The target was the single-stranded DNA binding protein Ssb-like OB fold domain-containing protein from a Thorarchaeota archaeon.

Target sequence: MSSQSETNVTTIAKLQPTDSYYNIRFVVMDKGDSRIVRIRPSDRKALVCDVTVADETASIRLTLWNDDVDFIETGRAYALTGGRVGLYDESMFLTRGRGGAFRQIDEDLVPCSDPDMSRPFAWKQVRSRKRSERGTPLTGHRTGEMRGYSRRKGF

Starting nanobody, numbered sequentially along the chain: QVQLVESGGGLVQPGGSLRLSCVASGFTVSEYRMNWFRQAPGKEREFVAGVIRRPGRTYYADSVKGRFTVSRDDAKNTVYLQMNSLKPEDTGVYYCKRIGSSYSPDLWGQGTQVTVSS

Folding the sequences together gives this model.
């Protein structure tokens, strides 16, 4: 029996906004302010916080929910098993997902912030085509508000 | 006894430079991931820059990239933060941190104040 789940690590630069599950390792670079949002239709409250995480290949925004917000600390390295990638306004974001798990690791992982895989349209740039980033995109520049957390996004 | 002691903070005008030092005692800095954090009044501590264990590659928060440089002098058991092109938003208490492992706890220094104002 192979240890495929232990060796099946995807680098951040290779993430795609698909229904795939990803095993990822990263350092937490930056942690935004947490805030409480209401989840519809139940109107339950949830704590949410966006962080920037990076591995040796790239960075991506990670959305943390509830107990994960306190568990994930800036400057530490973690492994995420069963992670999911969504799209919001053409920007990728990573989540733990219901079945996923975070684990602190002691690995000498050197984070690299470039490229930023959460930059709008970055998921179309996996092969480094410069011309595909011409000009300002007509949509997707303003992802700012967190109103979408009461519903699933990235379908 | 293990400790980290920061120094080099002070008052500086916008556009100025400062060099912070973090001297470690009781352990070898090159054996740990070492980070710099800062805290503005009323805000949470935020990551600034870090250096991994030997061979000591460095990494930075986006807000300081290109302006700050972290380095390590293994002979002096010291981590440095060179801060250039300082801005008022860089004001805060700067902390050096040893990142713990399964066998070693985190360790914070006492902090050194950096004030950037005209």
């Amino acid at each position: 029996m192979s240890s495929q789940s232990e060796t099946n690590v995807t680098t951040i630069a290779k993430l795609q906004p698909t229904d795939s599950y990803y095993n990822i390792r990263f350092v937490v670079m930056d942690k935004g302010d947490s805030r409480i949002v209401r989840i519809r239709p139940s109107d339950r409250k949830a704590l949410v916080c966006d962080v920037t995480v990076a591995d040796e290949t790239a960075s991506i925004r990670l959305t943390l929910w509830n107990d994960d917000v306190d568990f994930i600390e800036t400057g530490r390295a973690y492994a995420l098993t069963g992670g999911r990638v969504g799209l919001y306004d053409e920007s990728m974001f990573l989540t733990r997902g219901r079945g996923g798990a975070f684990r602190q690791i002691d690995e000498d992982l050197v984070p690299c912030s470039d490229p930023d895989m959460s930059r709008p349209f970055a998921w179309k740039q996996v092969r480094s085509r410069k011309r595909s980033e011409r000009g300002t995109p007509l949509t997707g520049h303003r992802t700012g508000e967190m109103r979408g957390y009461s519903r699933r996004k990235g379908f | 006894q293990v400790q980290l002691v920061e120094s080099g903070g002070g008052l500086v005008q916008p556009g100025g430079s400062l060099r912070l030092s973090c001297v470690a005692s009781g352990f070898t800095v090159s054996e740990y991931r070492m980070n710099w954090f800062r805290q503005a009044p009323g805000k949470e501590r935020e990551f600034v820059a870090g250096v991994i264990r030997r061979p000591g590659r460095t990494y930075y928060a986006d807000s300081v990239k290109g302006r700050f440089t972290v380095s390590r002098d293994d002979a002096k058991n010291t981590v440095y933060l060179q801060m250039n092109s300082l801005k008022p938003e860089d004001t805060g208490v700067y902390y050096c941190k040893r990142i713990g492992s399964s066998y070693s706890p985190d360790l914070w220094g006492q902090g050194t104040q950096v004030t950037v104002s005209s």

All the structures and binding outcomes described here were computed rather than measured.

The first step, D106N in the binder's CDR3, left predicted binding about the same. The binder's Asp106 had formed a salt bridge with target Arg76 while sitting near the like charge of target Glu73. Asparagine gave up both and hydrogen-bonded to Glu73, so the lost attraction and the relieved repulsion may have cancelled. The starting design remained the incumbent, the best design so far.

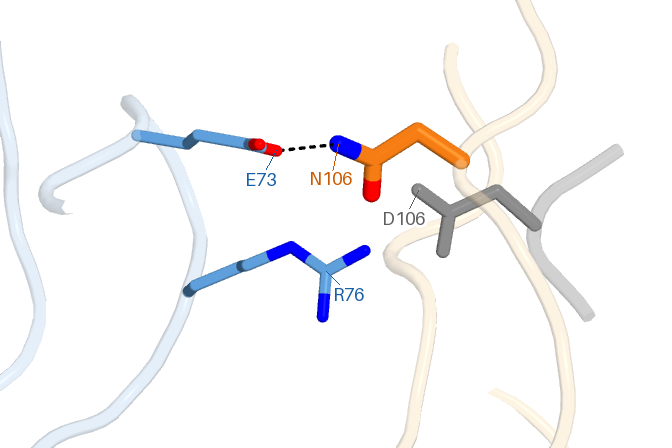
D106N beside target Glu73 and Arg76, with the old side chain gray, the new one orange and the target's residues blue. These views use one predicted model apiece and draw its polar contacts as dashes; the description keeps to bonds found in a majority of the models.

I52V, in CDR2, gave a better predicted binder and became the incumbent. Isoleucine had rested against target Val110. Valine kept that contact and also packed against target Asp108, to which the binder's neighboring Arg53 gained a backbone hydrogen bond. The smaller side chain probably let CDR2 settle closer to this target loop.

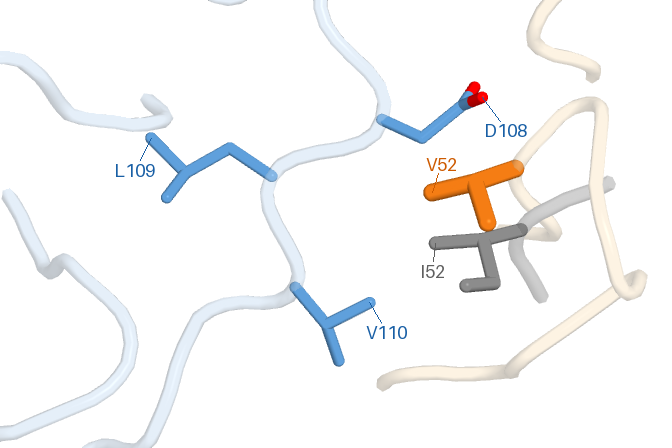
I52V with target Asp108, Leu109 and Val110.

Next door, R53G came out far ahead in the prediction and was carried forward. Arg53 had looked valuable, with a hydrogen bond to the backbone of target Asp106 and a salt bridge, backbone hydrogen bond and packing at target Asp108. Glycine only grazed Asp108. The binder's Ser102 gained a hydrogen bond to target Asp106, while its Phe47 and Val52 lost their packing on target Gly75 and Val110, respectively. These contacts did not readily explain so large a gain, though glycine may have relieved crowding or backbone strain.

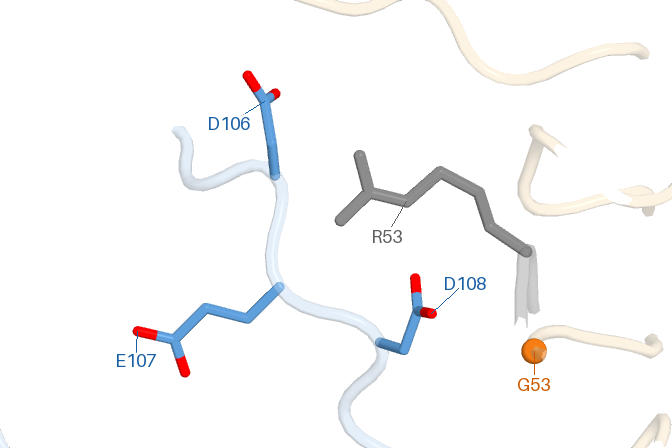
R53G with target Asp106, Glu107 and Asp108.

G53E+R57V+S102W underperformed badly in silico. No reliable binding arrangement emerged, so there were no new contacts to read. Glutamate would have brought negative charge toward target Asp108, valine replaced a CDR2 arginine that bonded to the backbone of Asp108 and lay against target Val110, and tryptophan added bulk near target Asp106. Any of these could have done the damage.

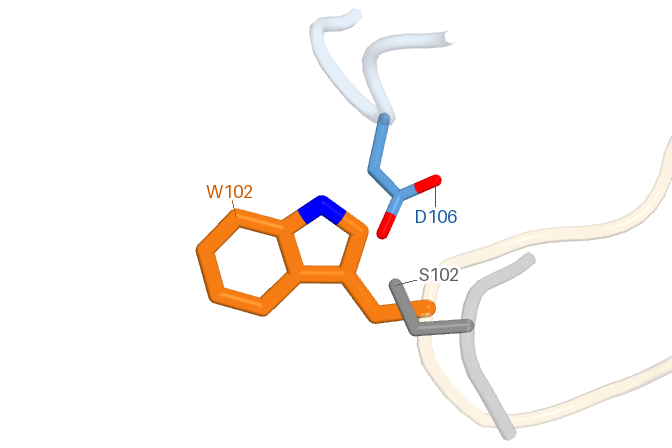
S102W near target Asp106, with the variant laid onto the earlier design's pose.

In CDR3, I99V+S101N+Y103S came out ahead in the prediction, and all three substitutions entered the incumbent. Val99 packed against target Arg76 as isoleucine had, Asn101 only brushed target Gln104 and Asp106 as serine had, and neither residue at 103 made lasting contact. The contacts therefore left the gain unexplained, and no single substitution could take the credit.

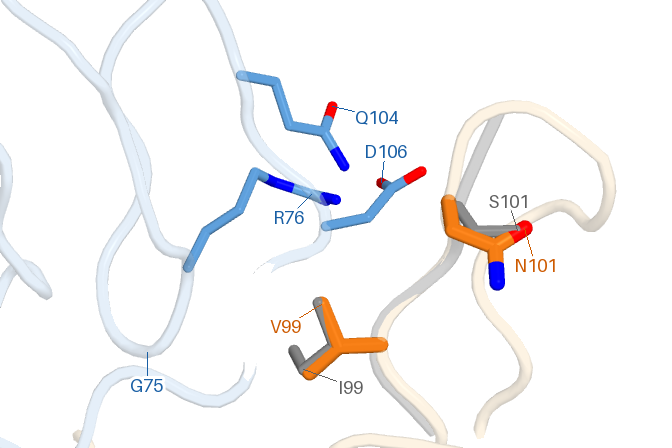
I99V and S101N with target Gly75, Arg76, Gln104 and Asp106.

R57Y made a far poorer predicted binder. Tyrosine lay against target Val110 just as arginine had, but the binder's Tyr59 lost its own hold on that residue. A rigid ring may have competed for space that a flexible arginine could share, and losing a positive charge beside an acidic loop may also have mattered.

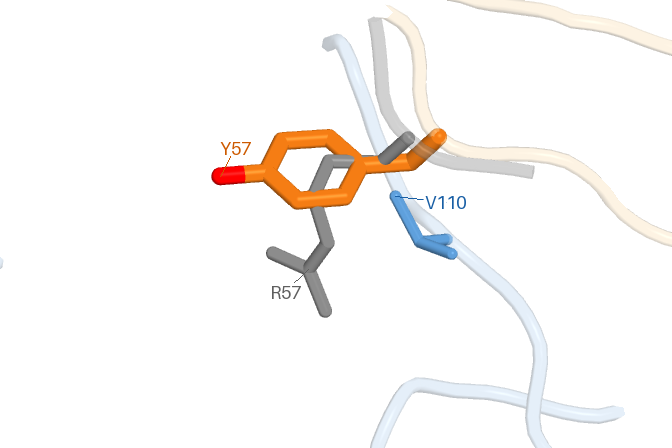
R57Y beside target Val110.

With R33Y, in CDR1, the design fell far behind in the prediction. The binder's Arg33 had hydrogen-bonded to the backbone of target Glu107 and Leu109. The variant docked differently, with tyrosine against target Pro17, Leu87, Met92 and Phe121. Arginine can donate hydrogen bonds to several backbone carbonyls at once, which tyrosine cannot, so it probably anchored the original orientation.

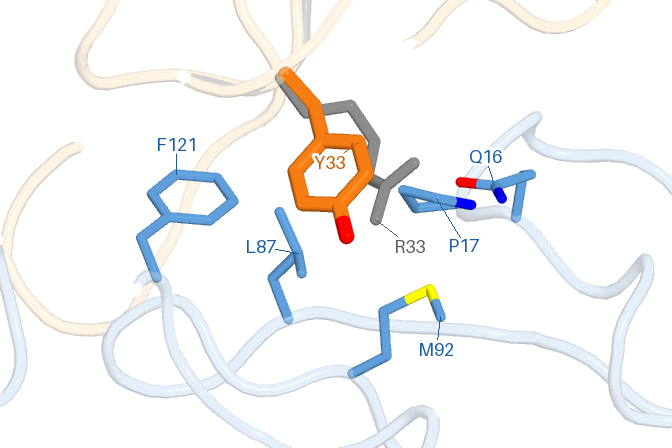
R33Y with target Gln16, Pro17, Leu87, Met92 and Phe121, the old binder laid onto the new pose.

R33F+K97H+V99D also underperformed by a wide margin in silico. The complex could not be modelled with confidence. Phenylalanine could not supply the hydrogen bonds of Arg33, which fitted the preceding step. However, histidine also replaced a lysine near the like-charged target Arg76, and aspartate replaced the valine packed against that arginine, so the cause was not isolated.

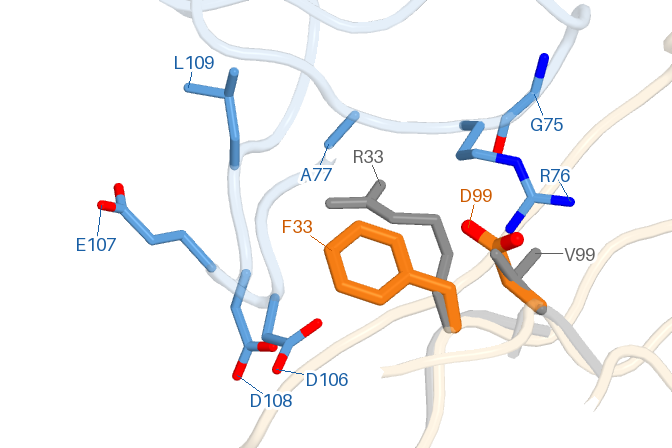
R33F and V99D with target Gly75 to Ala77 and Asp106 to Leu109, the variant laid onto the earlier design's pose.

V52K+K97Y+S102N was a much poorer predicted binder. Its contacts looked attractive: Lys52 kept the packing on target Asp108 and added salt bridges to it and to target Asp106, while Tyr97 traded the repulsion from target Arg76 for a hydrogen bond. Asn102 lost serine's bond to target Asp106, but the contacts alone hardly accounted for such a fall.

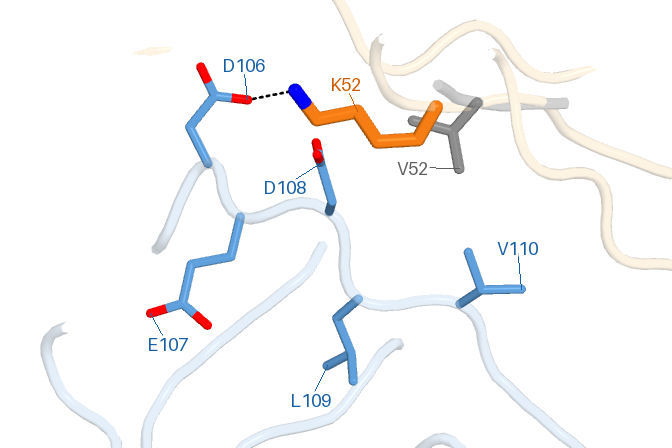
V52K with the target loop from Asp106 to Val110.

S102E made no real difference in the prediction, and the incumbent stayed. Glutamate formed no stable contact, and the binder's Asn101 took over the hydrogen bond to target Asp106. That handover may have covered the loss of serine.

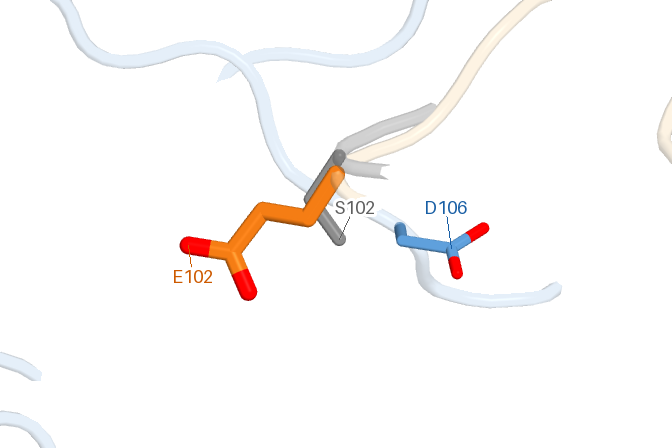
S102E near target Asp106.

The step T58R+G100I+N101Y came out far behind in the prediction. No dependable pose was found. The binder's Thr58 had been only lightly in touch with target Val110, and its Asn101 with target Gln104 and Asp106, whereas Gly100 had made a backbone hydrogen bond to target Gln104. A branched side chain at 100 may have disturbed that close approach, but all three substitutions added bulk.

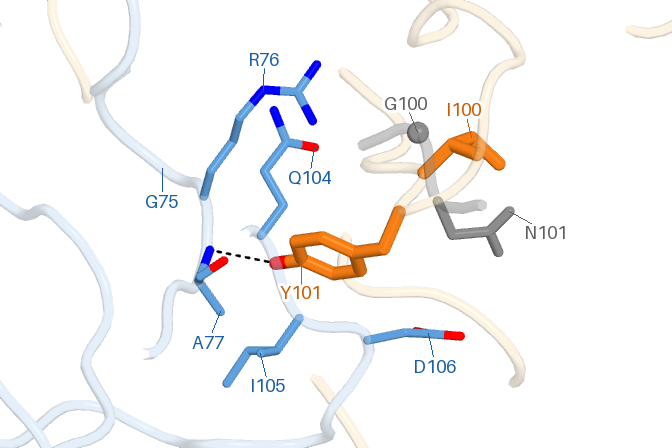
N101Y and G100I with target Gly75 to Ala77 and Gln104 to Asp106.

T58S, in CDR2, performed on a par with the incumbent in silico and was not adopted. Serine, like threonine, hardly reached target Val110, suggesting that the lost methyl group had contributed little.

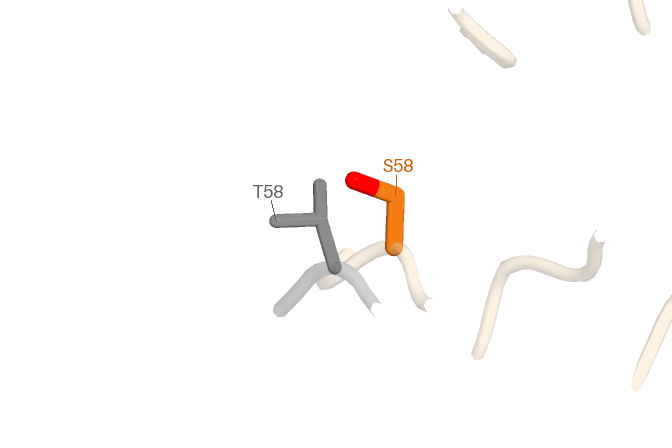
T58S, with no target residue close enough to be drawn.

Predicted binding held level with S102R, which was not kept. Arginine merely skimmed target Asp106, without serine's hydrogen bond or a salt bridge. Since glutamate had been tolerated too, neither charge nor that bond seemed decisive at binder position 102.

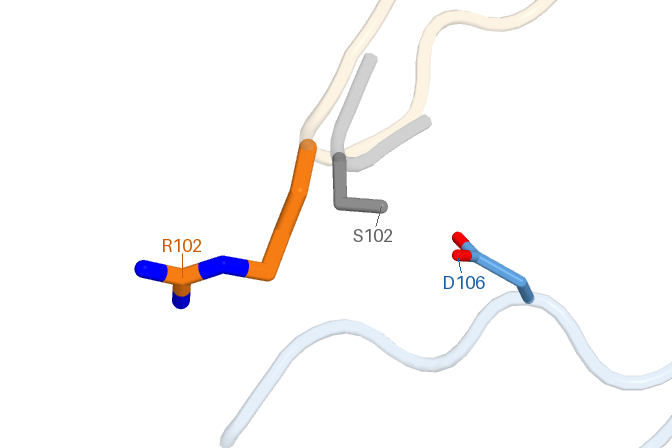
S102R near target Asp106.

G53R+G100S+N101T proved a far poorer predicted binder. Arg53 recovered its former contacts with target Asp106 and Asp108, and the binder's Val52 again met target Val110. Ser100 kept the backbone bond to target Gln104 and added hydrogen bonds to Gln104 and target Arg76, while Thr101 just grazed target Asp106. Meanwhile, the binder's Tyr59 and Val99 lost their packing on target Val110 and Arg76, respectively. The result agreed with the earlier preference for Gly53, although the other substitutions may have contributed.

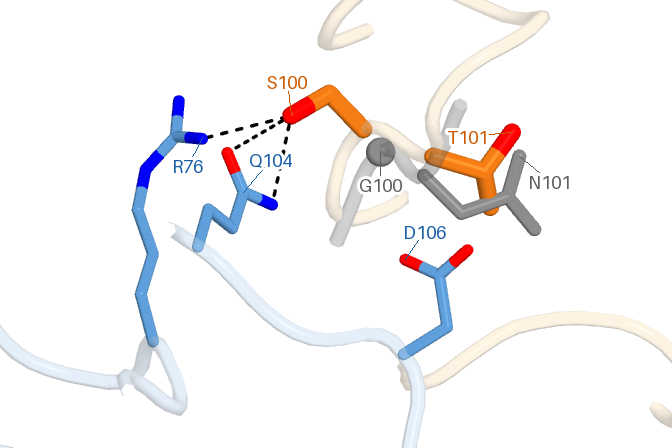
G100S and N101T with target Arg76, Gln104 and Asp106.

On its own, V52K underperformed in silico. Lysine packed against target Asp108 as valine had and formed a salt bridge with target Asp106, which lost its hydrogen bond from the binder's Ser102. That bond had seemed dispensable, so a likelier cost was fitting a long, charged side chain into a snug site. The drop was smaller than with V52K+K97Y+S102N, suggesting that the companions there had added harm.

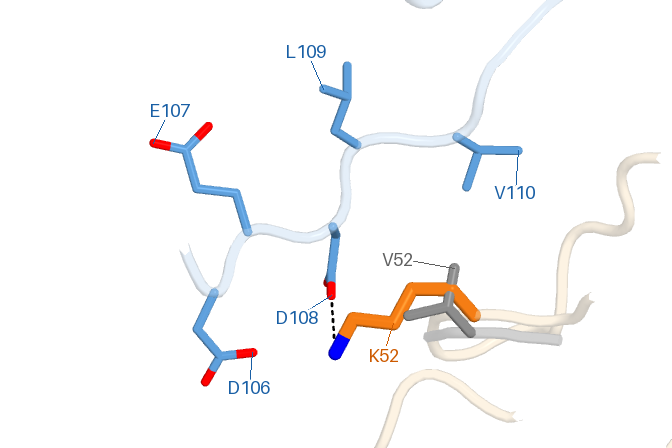
V52K alongside target Asp106, Glu107, Asp108, Leu109 and Val110.

V52F+Y59V+G100Q landed far behind in the prediction. Its placement on the target was too uncertain to interpret. Phenylalanine enlarged the residue against target Asp108, valine removed the ring that covered target Val110 and Pro111, and glutamine replaced the glycine bonded to target Gln104. Each was a plausible liability.

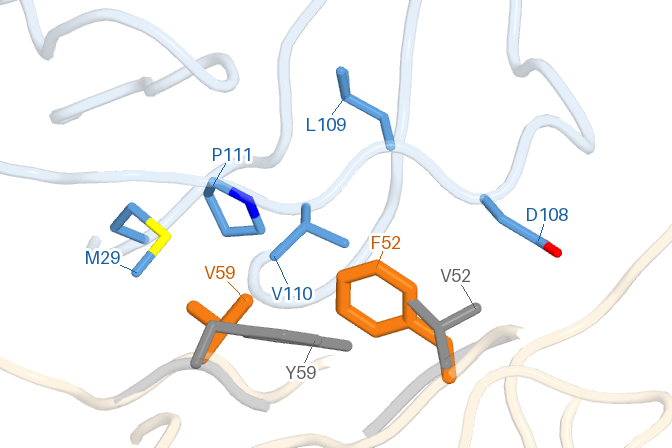
V52F and Y59V with target Met29 and Asp108 to Pro111, the variant laid onto the earlier design's pose.

The best design overall carried I52V+R53G+I99V+S101N+Y103S. It was a far better predicted binder than the starting nanobody, with a confidently modelled interface.

Final sequence: QVQLVESGGGLVQPGGSLRLSCVASGFTVSEYRMNWFRQAPGKEREFVAGVVGRPGRTYYADSVKGRFTVSRDDAKNTVYLQMNSLKPEDTGVYYCKRVGNSSSPDLWGQGTQVTVSS

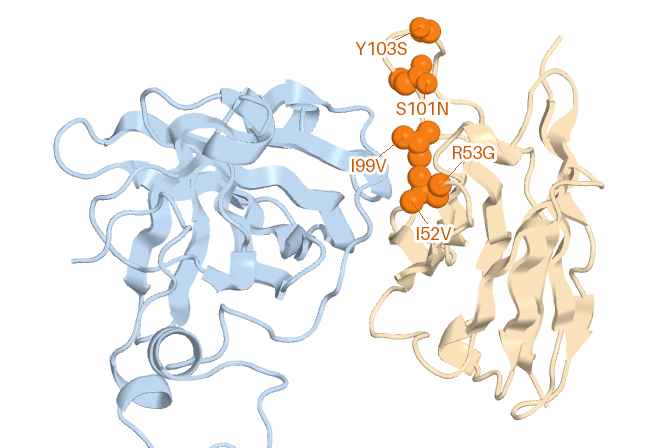
The whole final complex, with the target pale blue, the binder pale orange and the side chains that differ from the start as orange spheres.

Taken together, the predictions favored a close fit to the target loop from Asp106 to Pro111. On the binder, that meant Arg33 bonding to the backbone of target Glu107 and Leu109, a compact valine at 52 against target Asp108, glycine at 53, and Arg57 and Tyr59 sharing target Val110. Beside the loop, the favored design placed Val99 on target Arg76 and the backbone of Gly100 at target Gln104, although neither was tested alone. The binder's Asn35, Phe37 and Phe47, never varied, met target Gly75, Thr74 and Met29, respectively.

The predictions tolerated serine at binder position 58, either charge at 102 and asparagine at 106. They disfavored aromatic replacements for Arg33, tyrosine at 57, lysine at 52, arginine at 53, and every combination that replaced Gly100. Above all, the acidic loop did not reward salt bridges from binder positions 52 and 53, where the predictions preferred small, uncharged residues.